# Designing a minibinder for a CRM domain-containing protein

The target was a CRM domain-containing protein from an Opitutae bacterium.

Target sequence: MIPSTGKERRTLKSMAKVRTVDIKIGKKGLTENAIKEIKIVLERDKMIKVAFSQEKIKRAELVKTLEDSLNSTLIELVGKTATFVI

Starting binder sequence: GKEIKKITKVEIVIYSKYEVSVYVYEEDSNGNTKLLGYAFIFKEEKDIYDITIGVGPVEEKYLEEFIEKTKEAYEIIKNQ

This is the structural model for those sequences.
């Protein structure tokens, strides 16, 4: 599901707030194994919370990669922590 | 156990021309994030906006920054 309304996005943000981080993305970035793990969580839960170790510019690149590669939607980005849904 | 330092940040995040948020949060030296408050601003229809604000305990200077940034975020989305 791709949320398209403010109400839908606000509901998803509420869910994201209480979710613990599922995976931390280390110096190696989005490795093949990290992407596999992210896919598993997204398929199972329809939501994943990811913590990045990268600085802002690189972090933005990784966020876009997760949206594009996994056909997911960024719902919330707080500092180095981002939540995606499908 | 080494010393874990925490800093408080206030940040505007632009998601689209229809959605801008403001966050006040703590970030520790390990990159962990604790959300202290938020403002979610949505442009629902022409000239119709929705805002949701929730702020927990924060020091006055960060509350002041949060309020100012929330006003800024509204101007951003209004001028899209």
């Amino acid at each position: 599901m791709i949320p398209s309304t403010g109400k839908e996005r606000r509901t998803l943000k509420s869910m994201a707030k209480v979710r613990t981080v599922d995976i931390k993305i280390g110096k190696k970035g989005l490795t093949e194994n990290a992407i596999k793990e992210i896919k598993i969580v997204l398929e199972r839960d329809k939501m994943i919370k990811v913590a990045f170790s990268q600085e802002k510019i690189k972090r933005a690149e990784l966020v876009k990669t997760l949206e594009d590669s996994l056909n997911s939607t960024l719902i919330e980005l707080v500092g180095k922590t981002a939540t995606f849904v499908i | 156990g080494k010393e874990i330092k925490k800093i408080t940040k206030v940040e505007i995040v632009i998601y689209s021309k229809y959605e801008v948020s403001v966050y006040v949060y703590e970030e520790d030296s390990n990159g962990n994030t604790k959300l202290l408050g938020y403002a979610f601003i949505f442009k629902e229809e022409k000239d119709i906006y929705d805002i949701t604000i929730g702020v927990g305990p924060v020091e006055e200077k960060y509350l002041e920054e949060f309020i100012e940034k929330t006003k800024e975020a509204y101007e951003i989305i209004k001028n899209q």

All structures and binding effects described here were predicted by computation, not measured.

1. The first variant combined E19→Y and Y38→W. Binder E19, on strand 2, had formed salt bridges with target R9 and K13, while Y38, on strand 3, lay against target K17. The variant was predicted to bind far more loosely than the starting design. No reliable pose emerged, so its contacts could not be read. Losing an acid beside two basic residues may have been costly, but the tryptophan could also have contributed.

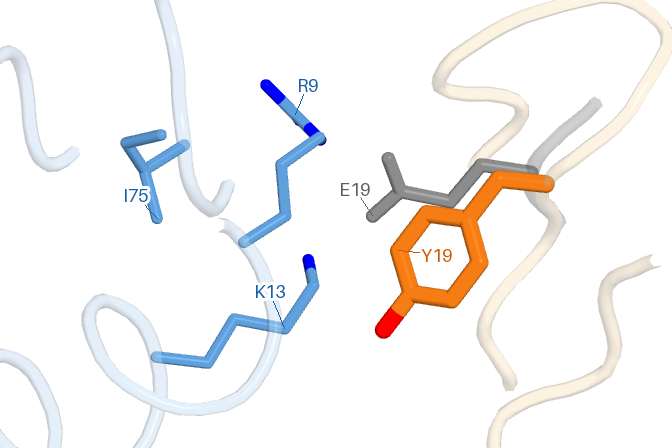
E19→Y near target R9, K13 and I75, with the variant overlaid on the earlier pose (old side chain gray, new one orange, target residues blue). The close-ups each come from a single predicted structure, whose polar contacts are dashed; the text counts only contacts that most of the models share.

2. V13→L enlarged a residue on binder strand 1 that only grazed target L77. The substitution made predicted binding weaker. Leucine reached L77 no better, and binder Y23 gained a hydrogen bond to target K13. These contacts did not explain the decline.

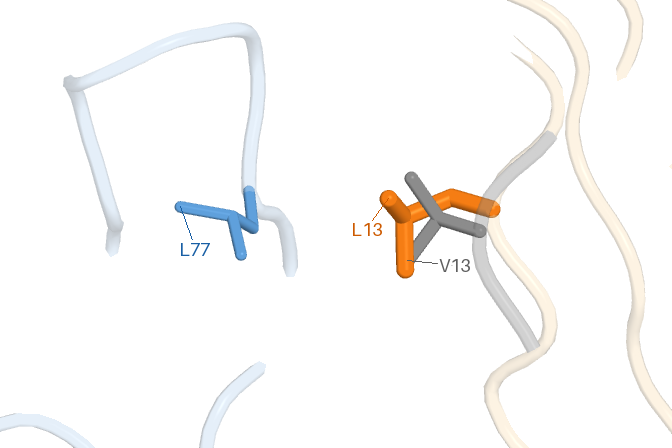
V13→L beside target L77.

3. Y23→G came with N32→D. Binder Y23, on strand 2, had hydrogen-bonded to target E76 and rested on E76 and V78; N32, on strand 3, just brushed target K24. According to the model, the pair decreased binding. Glycine made no lasting contact, while D32 formed a salt bridge with K24. Removing the ring, and placing flexible glycine in a strand, probably outweighed this and the other new contacts.

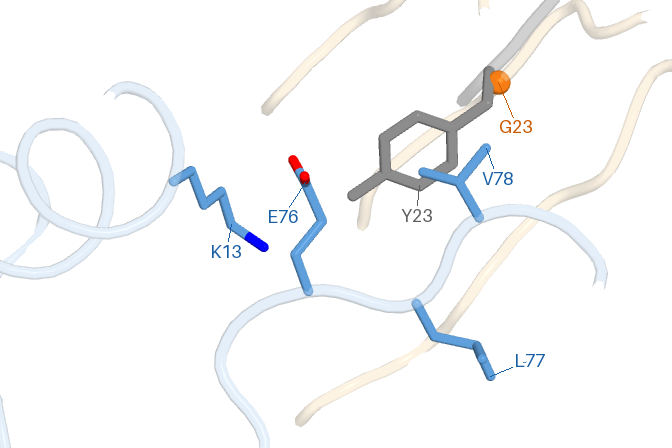
Y23→G near target K13, E76, L77 and V78.

4. F40→D replaced a ring on binder strand 3 that had lain against target K13 and K17. Predicted binding went up sharply, and this variant became the best design so far. D40 formed salt bridges with both lysines, despite sitting near the like charge of target E76. Binder S21 also gained a hydrogen bond to K13, and binder E27 settled against target K80. A ring can cover a lysine's carbon chain, but pairing with the charged tips apparently served better here.

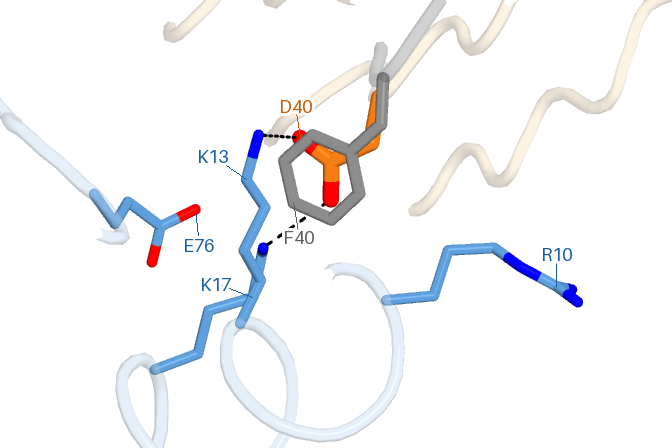
F40→D among target R10, K13, K17 and E76.

5. F42→E and D50→R were tried together. Binder F42, on strand 3, had covered target G6, R9 and R10, and D50, on strand 4, had formed a salt bridge with R10. Relative to the best design so far, the predicted association was essentially unaltered, and neither substitution was kept. E42 now paired with R10, while R50 brought a positive charge close to it. The new salt bridge may have offset the losses.

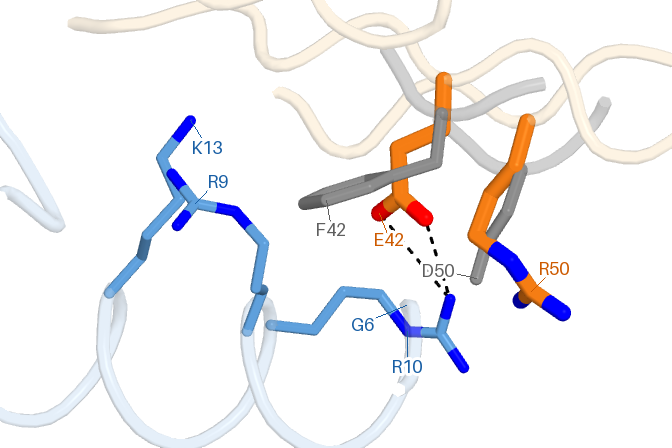
F42→E and D50→R with target G6, R9, R10 and K13.

6. E19→Y was paired with D50→A, changing the binder acids that bridged to target R9 and K13 and to target R10, respectively. The model suggested a much looser binder than the best design so far. Y19 lay against target G6, R9 and K13, and A50 made no lasting contact. Packing apparently could not replace charge pairing on this basic helix, although the cost could not be divided between the substitutions.

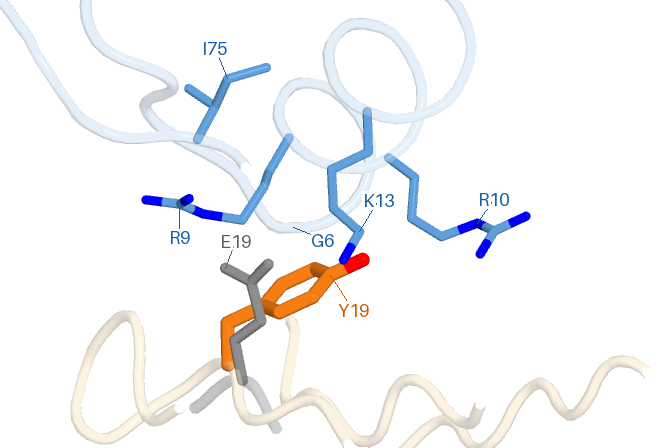
E19→Y with target G6, R9, R10, K13 and I75.

7. E19→L and S21→A both altered binder strand 2, where E19 bridged to target R9 and K13 and S21 hydrogen-bonded to K13. Together they made predicted binding much weaker. L19 scarcely reached K13, A21 lost contact, and binder Y23 lost its hydrogen bond to target E76. Stripping polar partners from the basic residues was the likely cause.

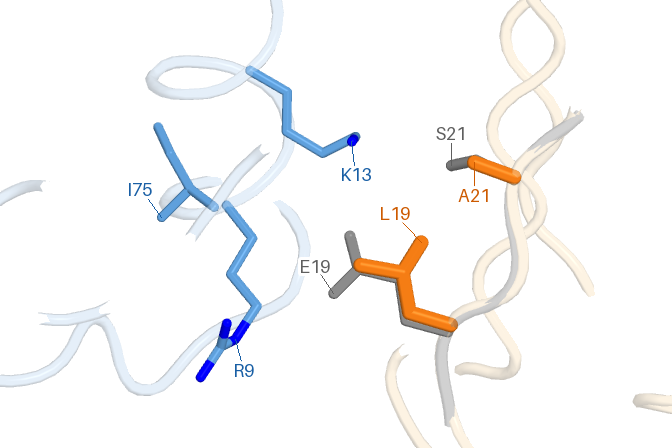
E19→L and S21→A near target R9, K13 and I75.

8. Y15→R came with D40→Y. Binder Y15, on strand 1, had rested on target E76 and hydrogen-bonded to the backbone of target L77, while D40 paired with target K13 and K17. According to the model, these substitutions greatly decreased binding. The binder took a different pose, with R15 bridging to target E67 and D68 and Y40 against target L74 and L77. Losing two anchors together probably destabilized the earlier arrangement.

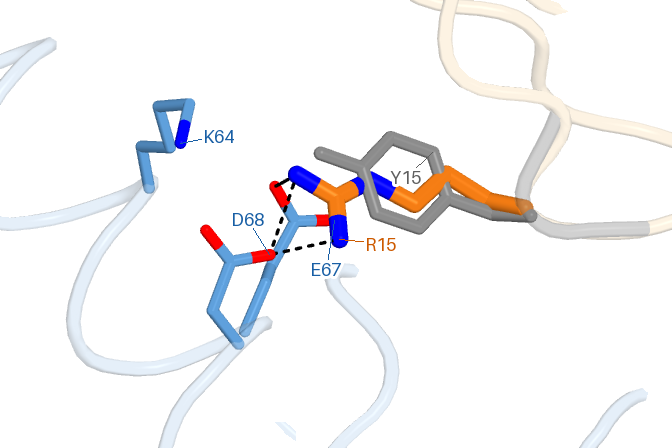
Y15→R near target K64, E67 and D68, with the old binder overlaid on the new pose.

9. G31→N and D50→N came next. Binder G31, on strand 3, had only skimmed target K80, and D50 held its salt bridge to target R10. Predicted binding went up, making this the best design so far, with both substitutions carried forward alongside D40. N31 packed against target S53 and K80 and hydrogen-bonded to K80; N50 still touched R10, without the salt bridge. The added contacts could explain the gain, but neither substitution was tested alone.

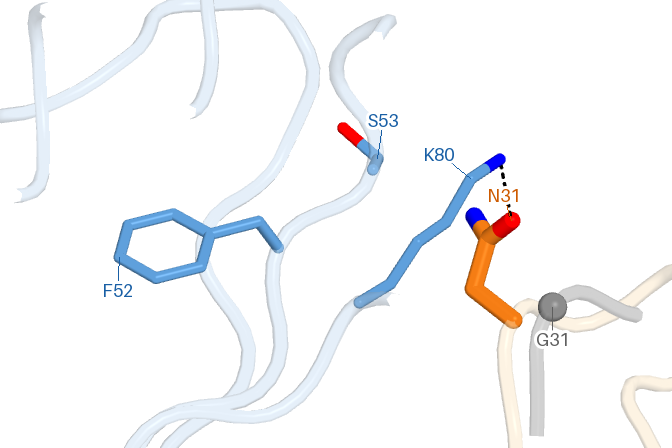
G31→N with target F52, S53 and K80.

10. N31→L and E44→N changed binder strand 3, where N31 contacted target S53 and K80 and E44 formed a salt bridge with target R10. The predicted association stayed about level with the best design so far, and neither was kept. L31 packed against target K24, F52 and S53, while N44 lost contact. New hydrogen bonds, including one from binder N50 to R10, may have helped compensate.

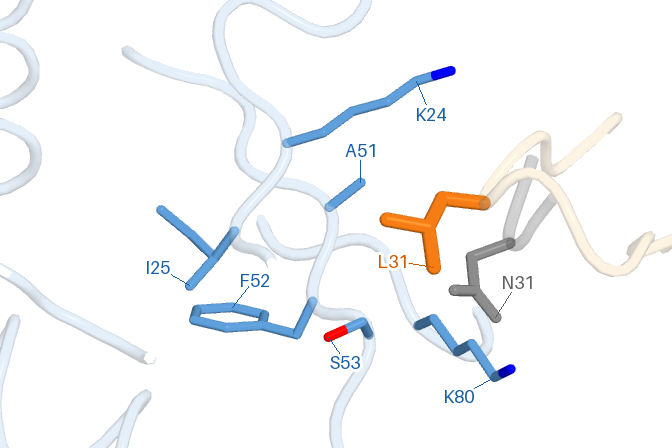
N31→L among target K24, I25, A51, F52, S53 and K80.

11. N32→H replaced a binder residue that now hydrogen-bonded to target K24. The variant was predicted to be on par with the best design so far and was set aside. Histidine only brushed K24, and binder N31 lost contact with target S53. Those contacts therefore seemed to contribute little.

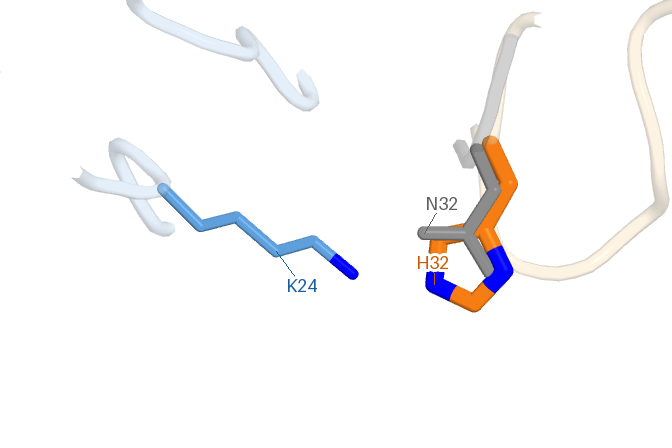
N32→H beside target K24.

12. E11→D came with F42→V. Binder E11, on strand 1, had grazed target K56 and G79, whereas F42 covered target G6, R9 and R10. The pair made predicted binding weaker. D11 made no lasting contact, and V42 only just reached G6. Valine probably cost more, since it gave up the ring's coverage without the salt bridge that glutamate had supplied in variant 5.

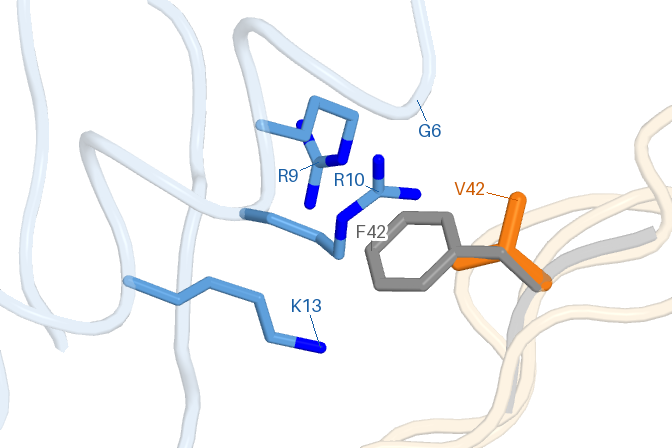
F42→V near target G6, R9, R10 and K13.

13. Y23→K was combined with N30→A. Binder Y23 had engaged target E76 and V78, while N30, in a loop, skimmed target K24. According to the model, binding decreased. K23 bridged to E76 and still touched V78, but sat near target K13 and K17; A30 lost contact. Binder S21 and D40 also lost their polar bonds to K13. The added positive charge probably disturbed this lysine-rich patch.

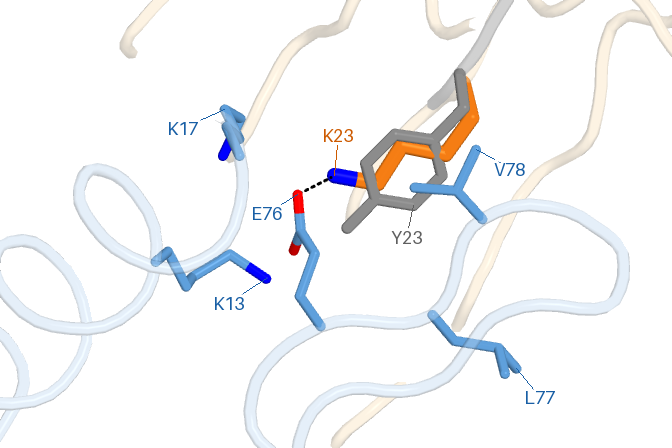
Y23→K among target K13, K17, E76, L77 and V78.

14. E19→K and Y25→W changed binder strand 2, where E19 paired with target R9 and K13 and Y25 lay over target V78 and G79. Predicted binding went down steeply. The pose changed, with K19 bridging to target E67 and W25 against target E61 and K64. Charge reversal beside the basic helix plausibly displaced the binder, though the larger ring may have contributed.

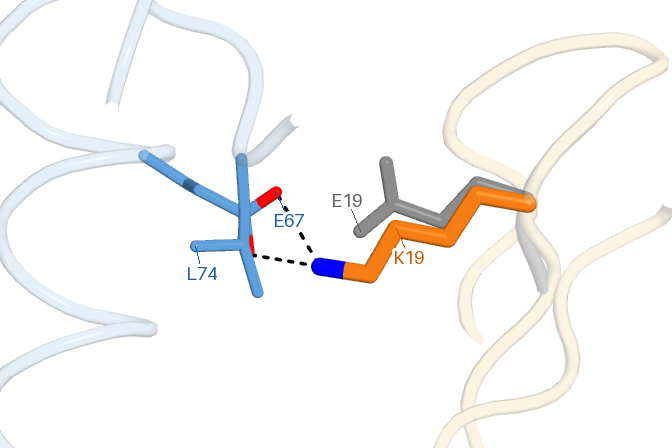
E19→K near target E67 and L74, with the old binder overlaid on the new pose.

15. Y25→Q came with E44→W. Binder Y25 had covered target V78 and G79, and E44 bridged to target R10. Relative to the best design so far, the predicted association weakened. Q25 still touched both residues, W44 lay against target K7 and R10, and binder E27 lost contact with target K80. Since variant 10 had tolerated losing E44, the missing tyrosine ring or the tryptophan's bulk seemed likelier causes than charge alone.

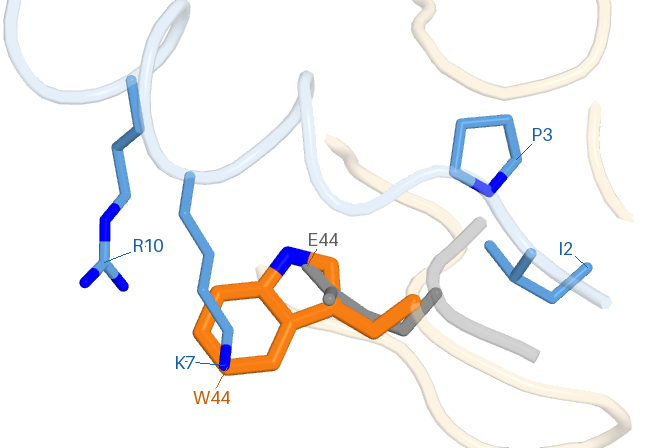
E44→W with target I2, P3, K7 and R10.

16. E19→D shortened the binder acid facing target R9 and K13, while T33→W enlarged a strand 3 residue resting on target V78. The variant was expected to bind far more loosely than the best design so far. D19 kept both salt bridges, and W33 spread across target V78, G79, K80 and T81. However, binder Y25, E27 and N32 lost contacts with target V78, K80 and K24, respectively. Tryptophan may have crowded its neighbors, or the shorter acid may have fitted poorly.

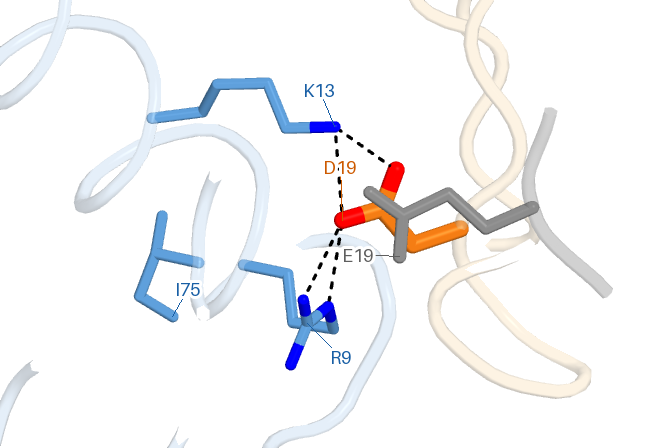
E19→D with target R9, K13 and I75.

17. V13→Y was paired with D40→E. Binder V13 had grazed target L77, and D40 bridged to target K13 and K17. The substitutions made predicted binding much weaker. Y13 packed against target L74 and L77, and E40 kept both salt bridges. Hydrogen bonds rearranged, with binder S21 losing target K13 and binder Y23 switching from target E76 to K13. The longer side chains may have distorted the fit, although the contacts did not identify which was responsible.

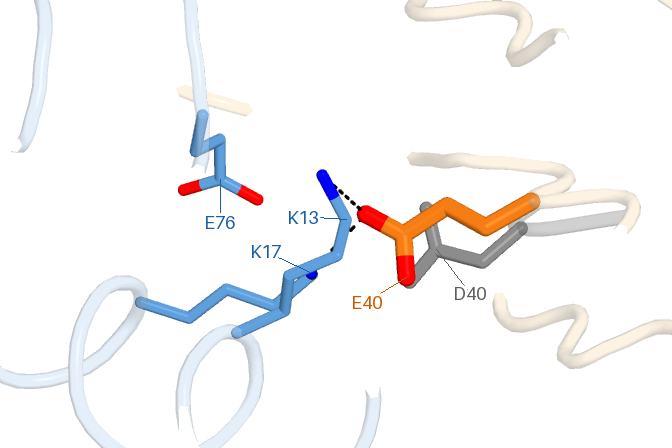
D40→E with target K13, K17 and E76.

The best design overall was variant 9, carrying F40→D, G31→N and D50→N. It was predicted to bind far better than the starting design, with a confidently modelled interface.

Final binder sequence: GKEIKKITKVEIVIYSKYEVSVYVYEEDSNNNTKLLGYADIFKEEKDIYNITIGVGPVEEKYLEEFIEKTKEAYEIIKNQ

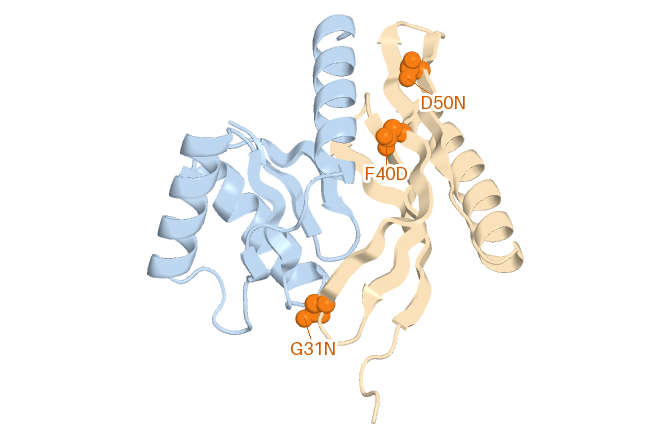
The final complex, with the target pale blue, the binder pale orange and side chains that differ from the start as orange spheres.

The predictions favored acids facing the target's basic helix. Aspartate at binder position 40, pairing with target K13 and K17, gave the clearest gain. Glutamate at binder position 19, pairing with target R9 and K13, also appeared important: every replacement fared much worse, though each came with a second substitution. Binder S21 added a hydrogen bond to K13. Around target R10, the model accepted more variety, with binder F42 covering the helix and position 50 not needing a charge.

Along the target strand from E76 to V78 and the adjoining G79, the predictions favored keeping binder tyrosines 15, 23 and 25 for packing and, at 15 and 23, hydrogen bonding. Asparagine at binder position 31 suited target S53 and K80, although leucine was tolerated in one pairing, and position 32 accepted histidine. The results argued against positive charge at binder positions 19 and 23, larger residues at 13, valine at 42 and, more tentatively, added tryptophans. Extra contacts often failed to improve predicted binding, particularly when existing ones were disturbed.